# Fitting a nanobody to the glycine cleavage system H protein

One lysine distinguishes the glycine cleavage system H protein: it carries the lipoyl arm that shuttles intermediates between enzymes. Our target is the H protein of Acidobacterium capsulatum, and the binder is a nanobody modelled against the surface beside that lysine. None of these nanobodies has been made or assayed, so all structures and binding effects are predictions.

Target sequence: MAYPANYRYTREHEWIEIDGKTGTVGITDYAQNSLGDIVFVESPKVGDKIEKGKVFGSVESVKAVSDLYAPVSGTVTAVNEELANAPEKINTDAHTAWIMKIELSDAAEAESLLDATAYEAFVKEETGH

Starting nanobody: QVQLQESGGGLVQAGGSLRLSCAASGFTVSDHITGWYRQAPGKEREFVAWIFRSGRTRYADSVKGRFTISRDNAKNTVYLQMNSLKPEDTAVYYCARPGGLFRFGKFYWGQGTQVTVSS

Folding the sequences together gives this model.
């Protein structure tokens, strides 16, 4: 399965897995493939307040650099410290290589996110159908 | 509306220095990556320097040790201090802000400022 069915997705190619009030956030396999080899991930800090649709981090590849946008609002509870030394783990398995964990401040915000079927359709439109 | 306006370009002799400024509006520079690219005549636009949200910086190998990117958050302005300039640094310098992962490769660009380094 290319996109985990229990994840929700943004149009900016972030994914979130929600379990109760906890969200785990990363970037999709489509995003890592478009970026190429990832050389740096700038993560938020534990305790940071994150607002849906605002920048929470960034990613640099050999080809490009991009901001990362928060899928939902919340407080950062963990960052994946493995990505500081091994950012290429995102290239290896983007849907496991999480960037941050958050405690959601407004669970209703997830209602506007794409499910896996809608995200796959969106990616098809971006690649020319 | 995101806008980037460069200034500080000009003619300088080799070995000299210039400081470029990029005044930003429509966003807060400390909330985004911002950077500098340059384009010499007949060549592709190339990366010069980035400054990240945290203040971490990255440089192209060709400018490392000579150029310094910085920002003044109160003025919402990004700077490029260029020292020990060489004729090969001659280019139009563009301030840039990358977008997100949607429409990969889309940047917000300034109009550019010319830097000419004479020998």
């Amino acid at each position: 399965m290319a996109y985990p069915a229990n994840y929700r997705y943004t149009r900016e190619h972030e994914w979130i897995e929600i379990d109760g009030k906890t969200g785990t956030v990363g970037i999709t396999d489509y995003a890592q493939n478009s970026l190429g080899d990832i050389v740096f991930v700038e993560s938020p800090k534990v305790g940071d307040k994150i607002e849906k649709g605002k920048v929470f981090g960034s990613v640099e590849s050999v080809k490009a650099v991009s901001d990362l946008y928060a899928p939902v609002s919340g407080t950062v509870t963990a960052v994946n410290e493995e990505l500081a030394n091994a950012p290429e783990k995102i290239n290896t398995d983007a849907h496991t290589a999480w960037i941050m964990k958050i405690e959601l401040s407004d669970a209703a915000e997830a209602e506007s996110l794409l499910d896996a079927t809608a995200y796959e359709a969106f990616v098809k439109e971006e690649t020319g159908h | 509306q995101v806008q980037l306006q460069e200034s500080g370009g000009g003619l300088v002799q080799a070995g000299g220095s210039l400081r470029l400024s990029c005044a930003a509006s429509g966003f807060t520079v400390s909330d985004h990556i911002t950077g500098w690219y340059r384009q010499a005549p007949g060549k592709e636009r190339e990366f010069v320097a980035w400054i990240f949200r945290s203040g971490r910086t990255r440089y192209a190998d060709s400018v490392k040790g000579r150029f310094t990117i910085s920002r003044d958050n109160a003025k919402n302005t990004v700077y490029l201090q260029m020292n020990s300039l060489k004729p090969e640094d001659t280019a139009v310098y563009y301030c840039a802000r990358p977008g997100g992962l949607f429409r990969f490769g889309k940047f917000y660009w300034g109009q550019g400022t010319q830097v000419t380094v004479s020998s």

Numbering is sequential along each chain, with no antibody scheme. Each mutant derives from the incumbent, the best design so far. Mutated residues belong to the nanobody, and their contact partners to the target.

## CDR2 and the target's glutamates

What follows from changing Arg58 to Lys in CDR2? Computed binding holds steady, and the starting design remains the incumbent. Either residue forms a salt bridge with the target's Glu60, suggesting that either positive group serves.

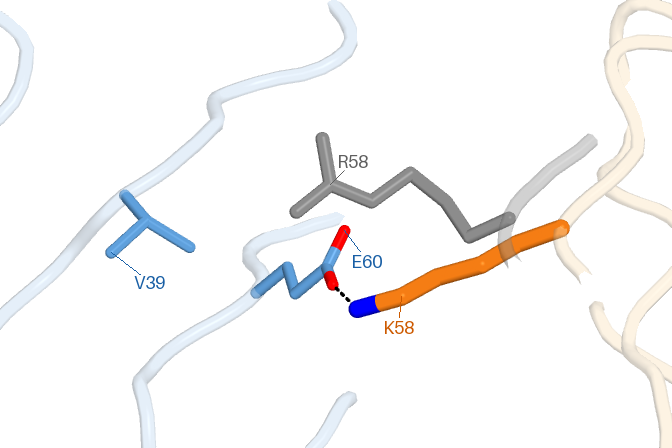
Arg58 to Lys, with the old side chain gray, the new one orange, and target residues Val39 and Glu60 blue. The close-ups each come from a single predicted structure, whose polar contacts are dashed; the description keeps to bonds found in a majority of the models.

How does Arg53 to Phe fare? It is expected to reduce affinity. The ring lies against the target's Glu42, Val55, Phe56 and Gly57, but hydrogen bonds to Glu42 and the Phe56 backbone disappear. Added packing apparently cannot replace them.

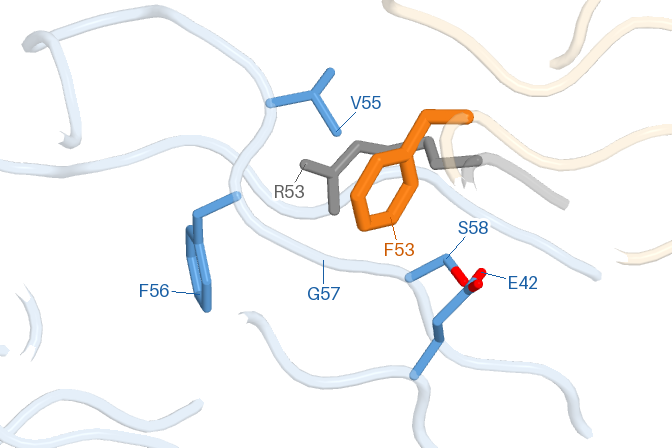
Arg53 to Phe beside target residues Glu42, Val55, Phe56 and Gly57.

## The hydrophobic pocket and central strand

In CDR3, what does Leu101 to Thr do? Computed binding goes down sharply. Leucine occupies a pocket lined by the target's His13, Ile27, Leu35 and Leu68. Threonine gains hydrogen bonds, including one to Glu14, but loses His13, Ile27 and Leu35, probably leaving a greasy cavity unfilled.

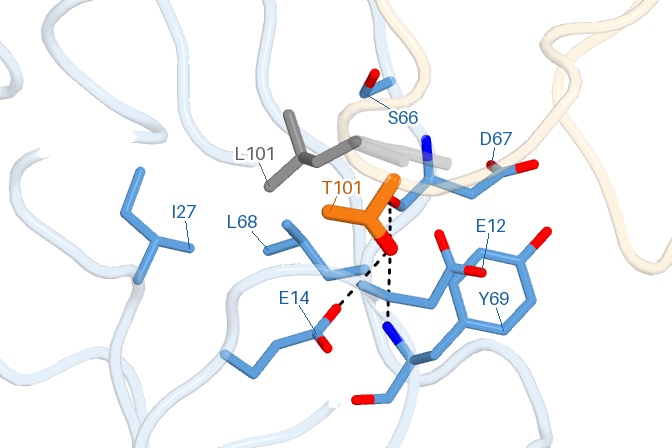
Leu101 to Thr among target residues Glu12, Glu14, Ile27 and Leu68.

What if Trp50 to Leu accompanies Pro98 to Asn? Predicted affinity falls steeply. Both original residues rest on the target's Val65, and Trp50 also meets Glu60. The mutant cannot be placed reliably, so there are no new contacts to interpret, and neither mutation can be blamed alone.

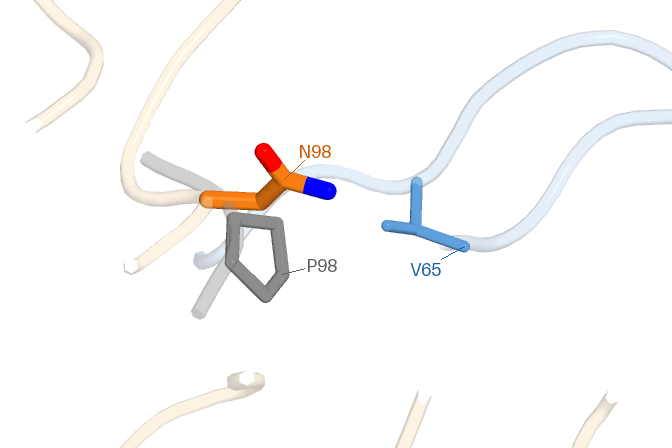
Pro98 to Asn near the target's Val65.

## CDR1, CDR3 and the surroundings of target Asp67

Does His32 to Tyr in CDR1 matter? Yes, computed binding goes down. Tyrosine exchanges a hydrogen bond to the target's Asp67 for contact with Val55, while the nanobody's Ile33 loses its backbone bond to Asp67. A looser hold on that aspartate may be responsible.

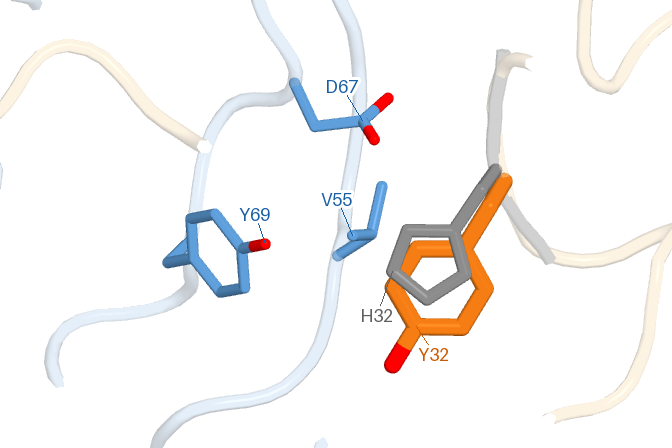
His32 to Tyr with target residues Val55, Asp67 and Tyr69.

What about Ile33 to Pro next door? This mutation is expected to reduce affinity. Proline still meets the target's Ser58 and Val65, but it has no amide hydrogen to donate. The backbone bond to Asp67 vanishes, a likely cause of the loss.

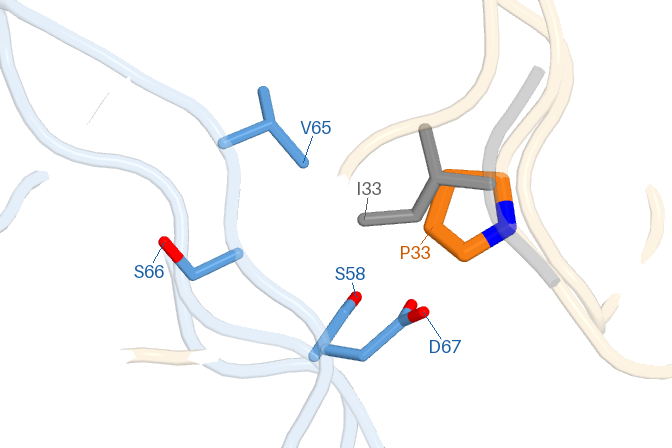
Ile33 to Pro facing target residues Ser58, Val65 and Asp67.

How does a mutant combining Ile33 to Thr with Phe102 to Ser compare? Computed binding goes up, making it the incumbent. Thr33 keeps the backbone bond to the target's Asp67 and adds side-chain hydrogen bonds to Ser58 and Asp67. In CDR3, Ser102 gives up Phe122 and Glu126 but adds a hydrogen bond to Glu12. Both hydroxyls find polar partners, though their contributions cannot be separated. The nanobody's His32 also releases Asp67.

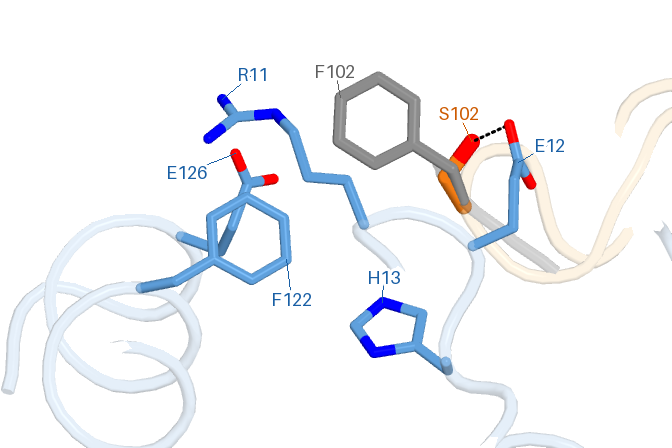
Phe102 to Ser near target residues Glu12, Phe122 and Glu126.

What comes of pairing Arg58 to Lys with Gly99 to Leu? Predicted affinity is about the same, so neither is kept. Lys58 preserves the salt bridge to the target's Glu60. Position 99 trades its backbone bond with Asp67 for one with Ser66, perhaps an even exchange.

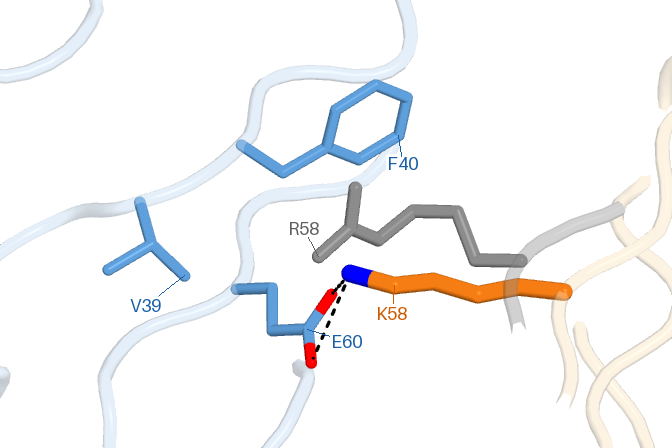
Arg58 to Lys beside target residues Val39, Phe40 and Glu60.

What does His32 to Tyr do in the present incumbent? It is expected to enhance affinity slightly, and is carried forward. Tyrosine keeps histidine's contact with the target's Val55 and reaches Tyr69. Here histidine has no Asp67 bond to lose, and the nanobody's Thr33 holds that aspartate, which may explain the reversal.

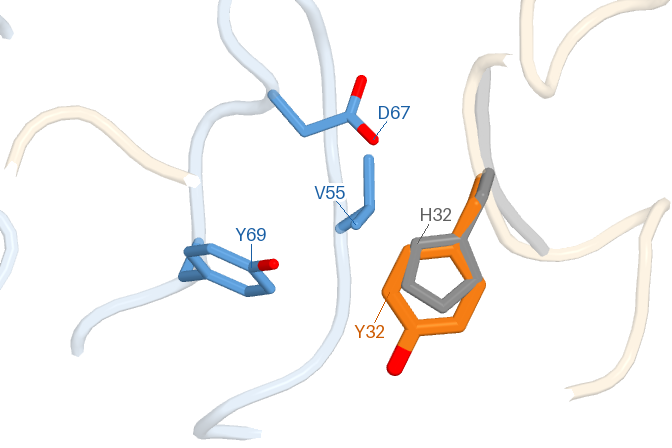
His32 to Tyr shown against target residues Val55, Asp67 and Tyr69.

How does the interface respond to Gly100 to Tyr? Computed binding drops a long way. Glycine only grazes the target, whereas tyrosine presses against Glu12 and Tyr69. The nanobody's Gly99 and Leu101 lose backbone bonds to Asp67 and Glu12 respectively, bonding to Ser66 instead, and Leu101 leaves His13. The ring seems to displace the loop.

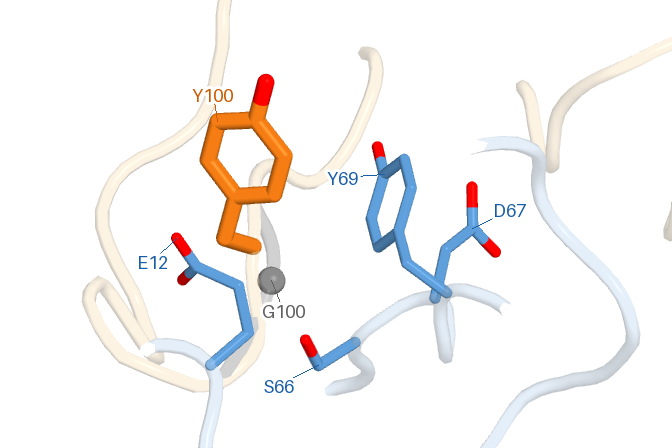
Gly100 to Tyr among target residues Glu12, Ser66, Asp67 and Tyr69.

## Across the strands and their rim

Does Phe52 to Tyr in CDR2 make a difference? Modelled affinity hardly moves, and the incumbent stays. Both rings contact the target's Phe40, Glu42 and Ser58. The hydroxyl adds a hydrogen bond to Glu60, which may merely repay the cost of shedding water.

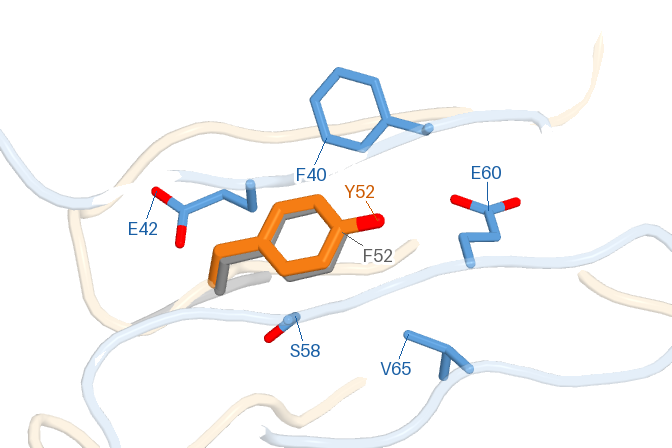
Phe52 to Tyr with target residues Phe40, Glu42, Ser58 and Glu60.

What happens with Thr33 to Asn plus Gly100 to Met? The pair is expected to reduce affinity greatly, and yields no trustworthy model of the complex. Asparagine could disturb threonine's bonds to the target's Ser58 and Asp67, or methionine could crowd CDR3 as tyrosine seemed to, but neither cause is isolated.

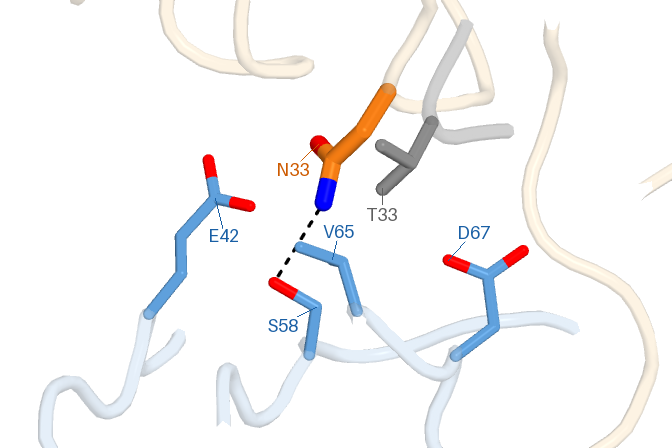
Thr33 to Asn near target residues Ser58, Val65 and Asp67.

And Arg58 to Lys together with Phe104 to Ile? Computed binding stays roughly level, leaving the incumbent in place. The salt bridge to the target's Glu60 survives. Ile104 retains Ser34 and Leu35 while losing Ala64 and the lipoyl-site Lys63, so those last contacts appear dispensable.

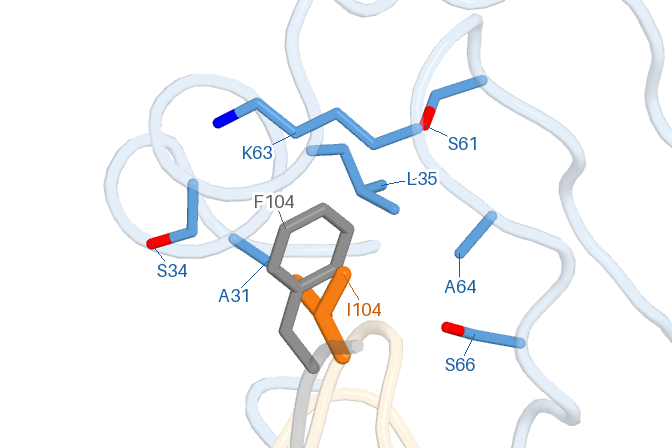
Phe104 to Ile beside target residues Ser34, Leu35, Lys63 and Ala64.

What is the effect of Asp31 to Met in CDR1? Predicted affinity is essentially unchanged, and aspartate stays. Either side chain only brushes the target's Val55, probably too lightly for its chemistry to count.

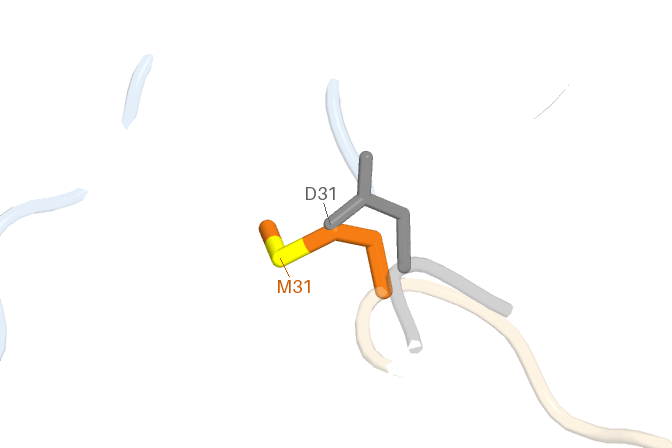
Asp31 to Met, with no target residue near enough to draw.

How do Arg56 to Glu and Arg58 to Val perform together? Computed binding goes down. Both arginines lean on the target's Phe40. Glu56 instead puts negative charge beside Glu42, and Val58 forfeits the Glu60 salt bridge. This acidic patch seems to prefer positive partners, though either mutation could dominate.

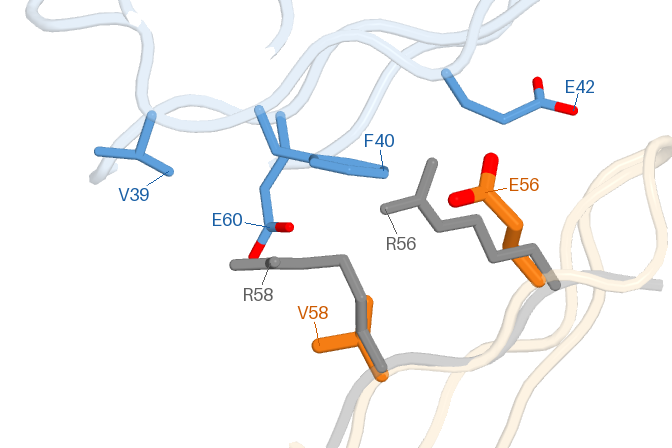
Arg56 to Glu and Arg58 to Val facing target residues Phe40, Glu42 and Glu60.

## The tip of CDR3

What results from Ser54 to Asn with Leu101 to Tyr? A large loss of affinity is predicted, with no dependable bound arrangement. In the incumbent, Ser54 hydrogen-bonds to the target's Glu42 and Leu101 fills the hydrophobic pocket. Tyrosine may be too large for that pocket, but asparagine could also contribute.

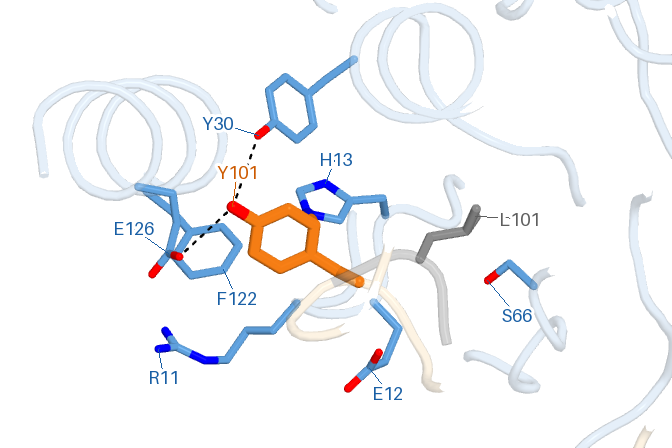
Leu101 to Tyr with target residues Glu12, His13, Tyr30 and Ser66.

Where does Ser102 to Arg lead? Computed binding goes up slightly, and this mutant becomes the incumbent. Arginine keeps the backbone bond to the target's Glu12, lies along Arg11 and Phe122, and forms a salt bridge with Glu126. Repulsion from Arg11 and the loss of serine's hydroxyl bond may limit the gain.

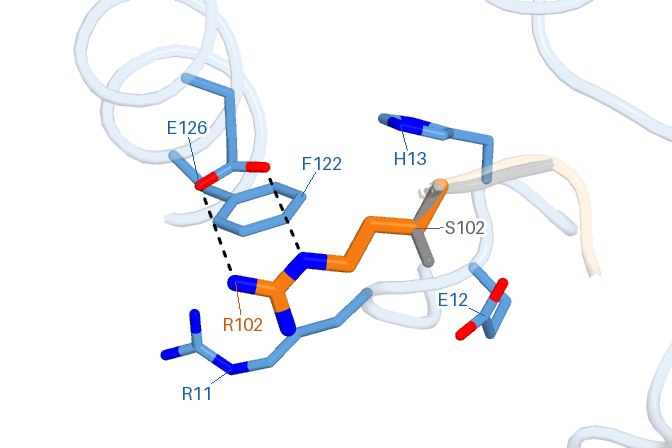
Ser102 to Arg among target residues Arg11, Glu12, Phe122 and Glu126.

What about Arg102 to Phe, restoring the starting residue? It is expected to reduce affinity, so arginine stays. Phenylalanine contacts the target's Glu12, Phe122 and Glu126 but forms no salt bridge. Both serine and arginine offer a glutamate a polar side chain, which this position apparently favors.

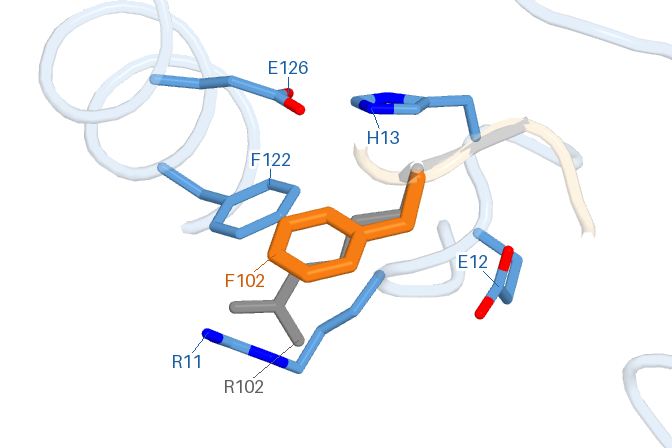
Arg102 to Phe near target residues Arg11, Glu12, Phe122 and Glu126.

## The whole interface

The best design carries His32 to Tyr, Ile33 to Thr and Phe102 to Arg, the last by way of serine. Its computed binding is far better than the starting nanobody's, and its interface is modelled with confidence.

Final nanobody: QVQLQESGGGLVQAGGSLRLSCAASGFTVSDYTTGWYRQAPGKEREFVAWIFRSGRTRYADSVKGRFTISRDNAKNTVYLQMNSLKPEDTAVYYCARPGGLRRFGKFYWGQGTQVTVSS

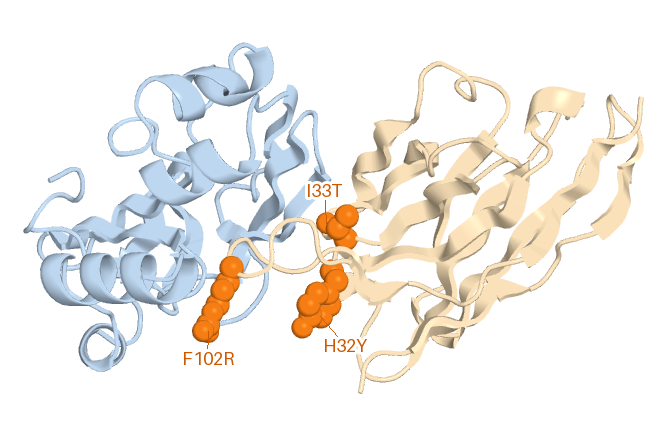
The final complex, with the target pale blue, the nanobody pale orange, and side chains that differ from the start as orange spheres.

The predictions favor a binder that fills the target's hydrophobic pocket with a medium aliphatic side chain, Leu101, and keeps glycine beside it at 100. They favor Thr33 bonded to the target's Ser58 and Asp67, with Tyr32 a modest help in that setting. Positive residues suit binder positions 53, 58 and 102, opposite the target's Asp48, Glu60 and Glu126. Positions 31, 52 and 104 tolerate the replacements tried.

They disfavor bulk at binder position 100, a small polar residue at 101, proline at 33, phenylalanine at 53, and making CDR2 more negative beside the target's glutamates. The binder's Trp50 and Pro98 are best left covering the target's Val65, although that evidence comes only from changing both together.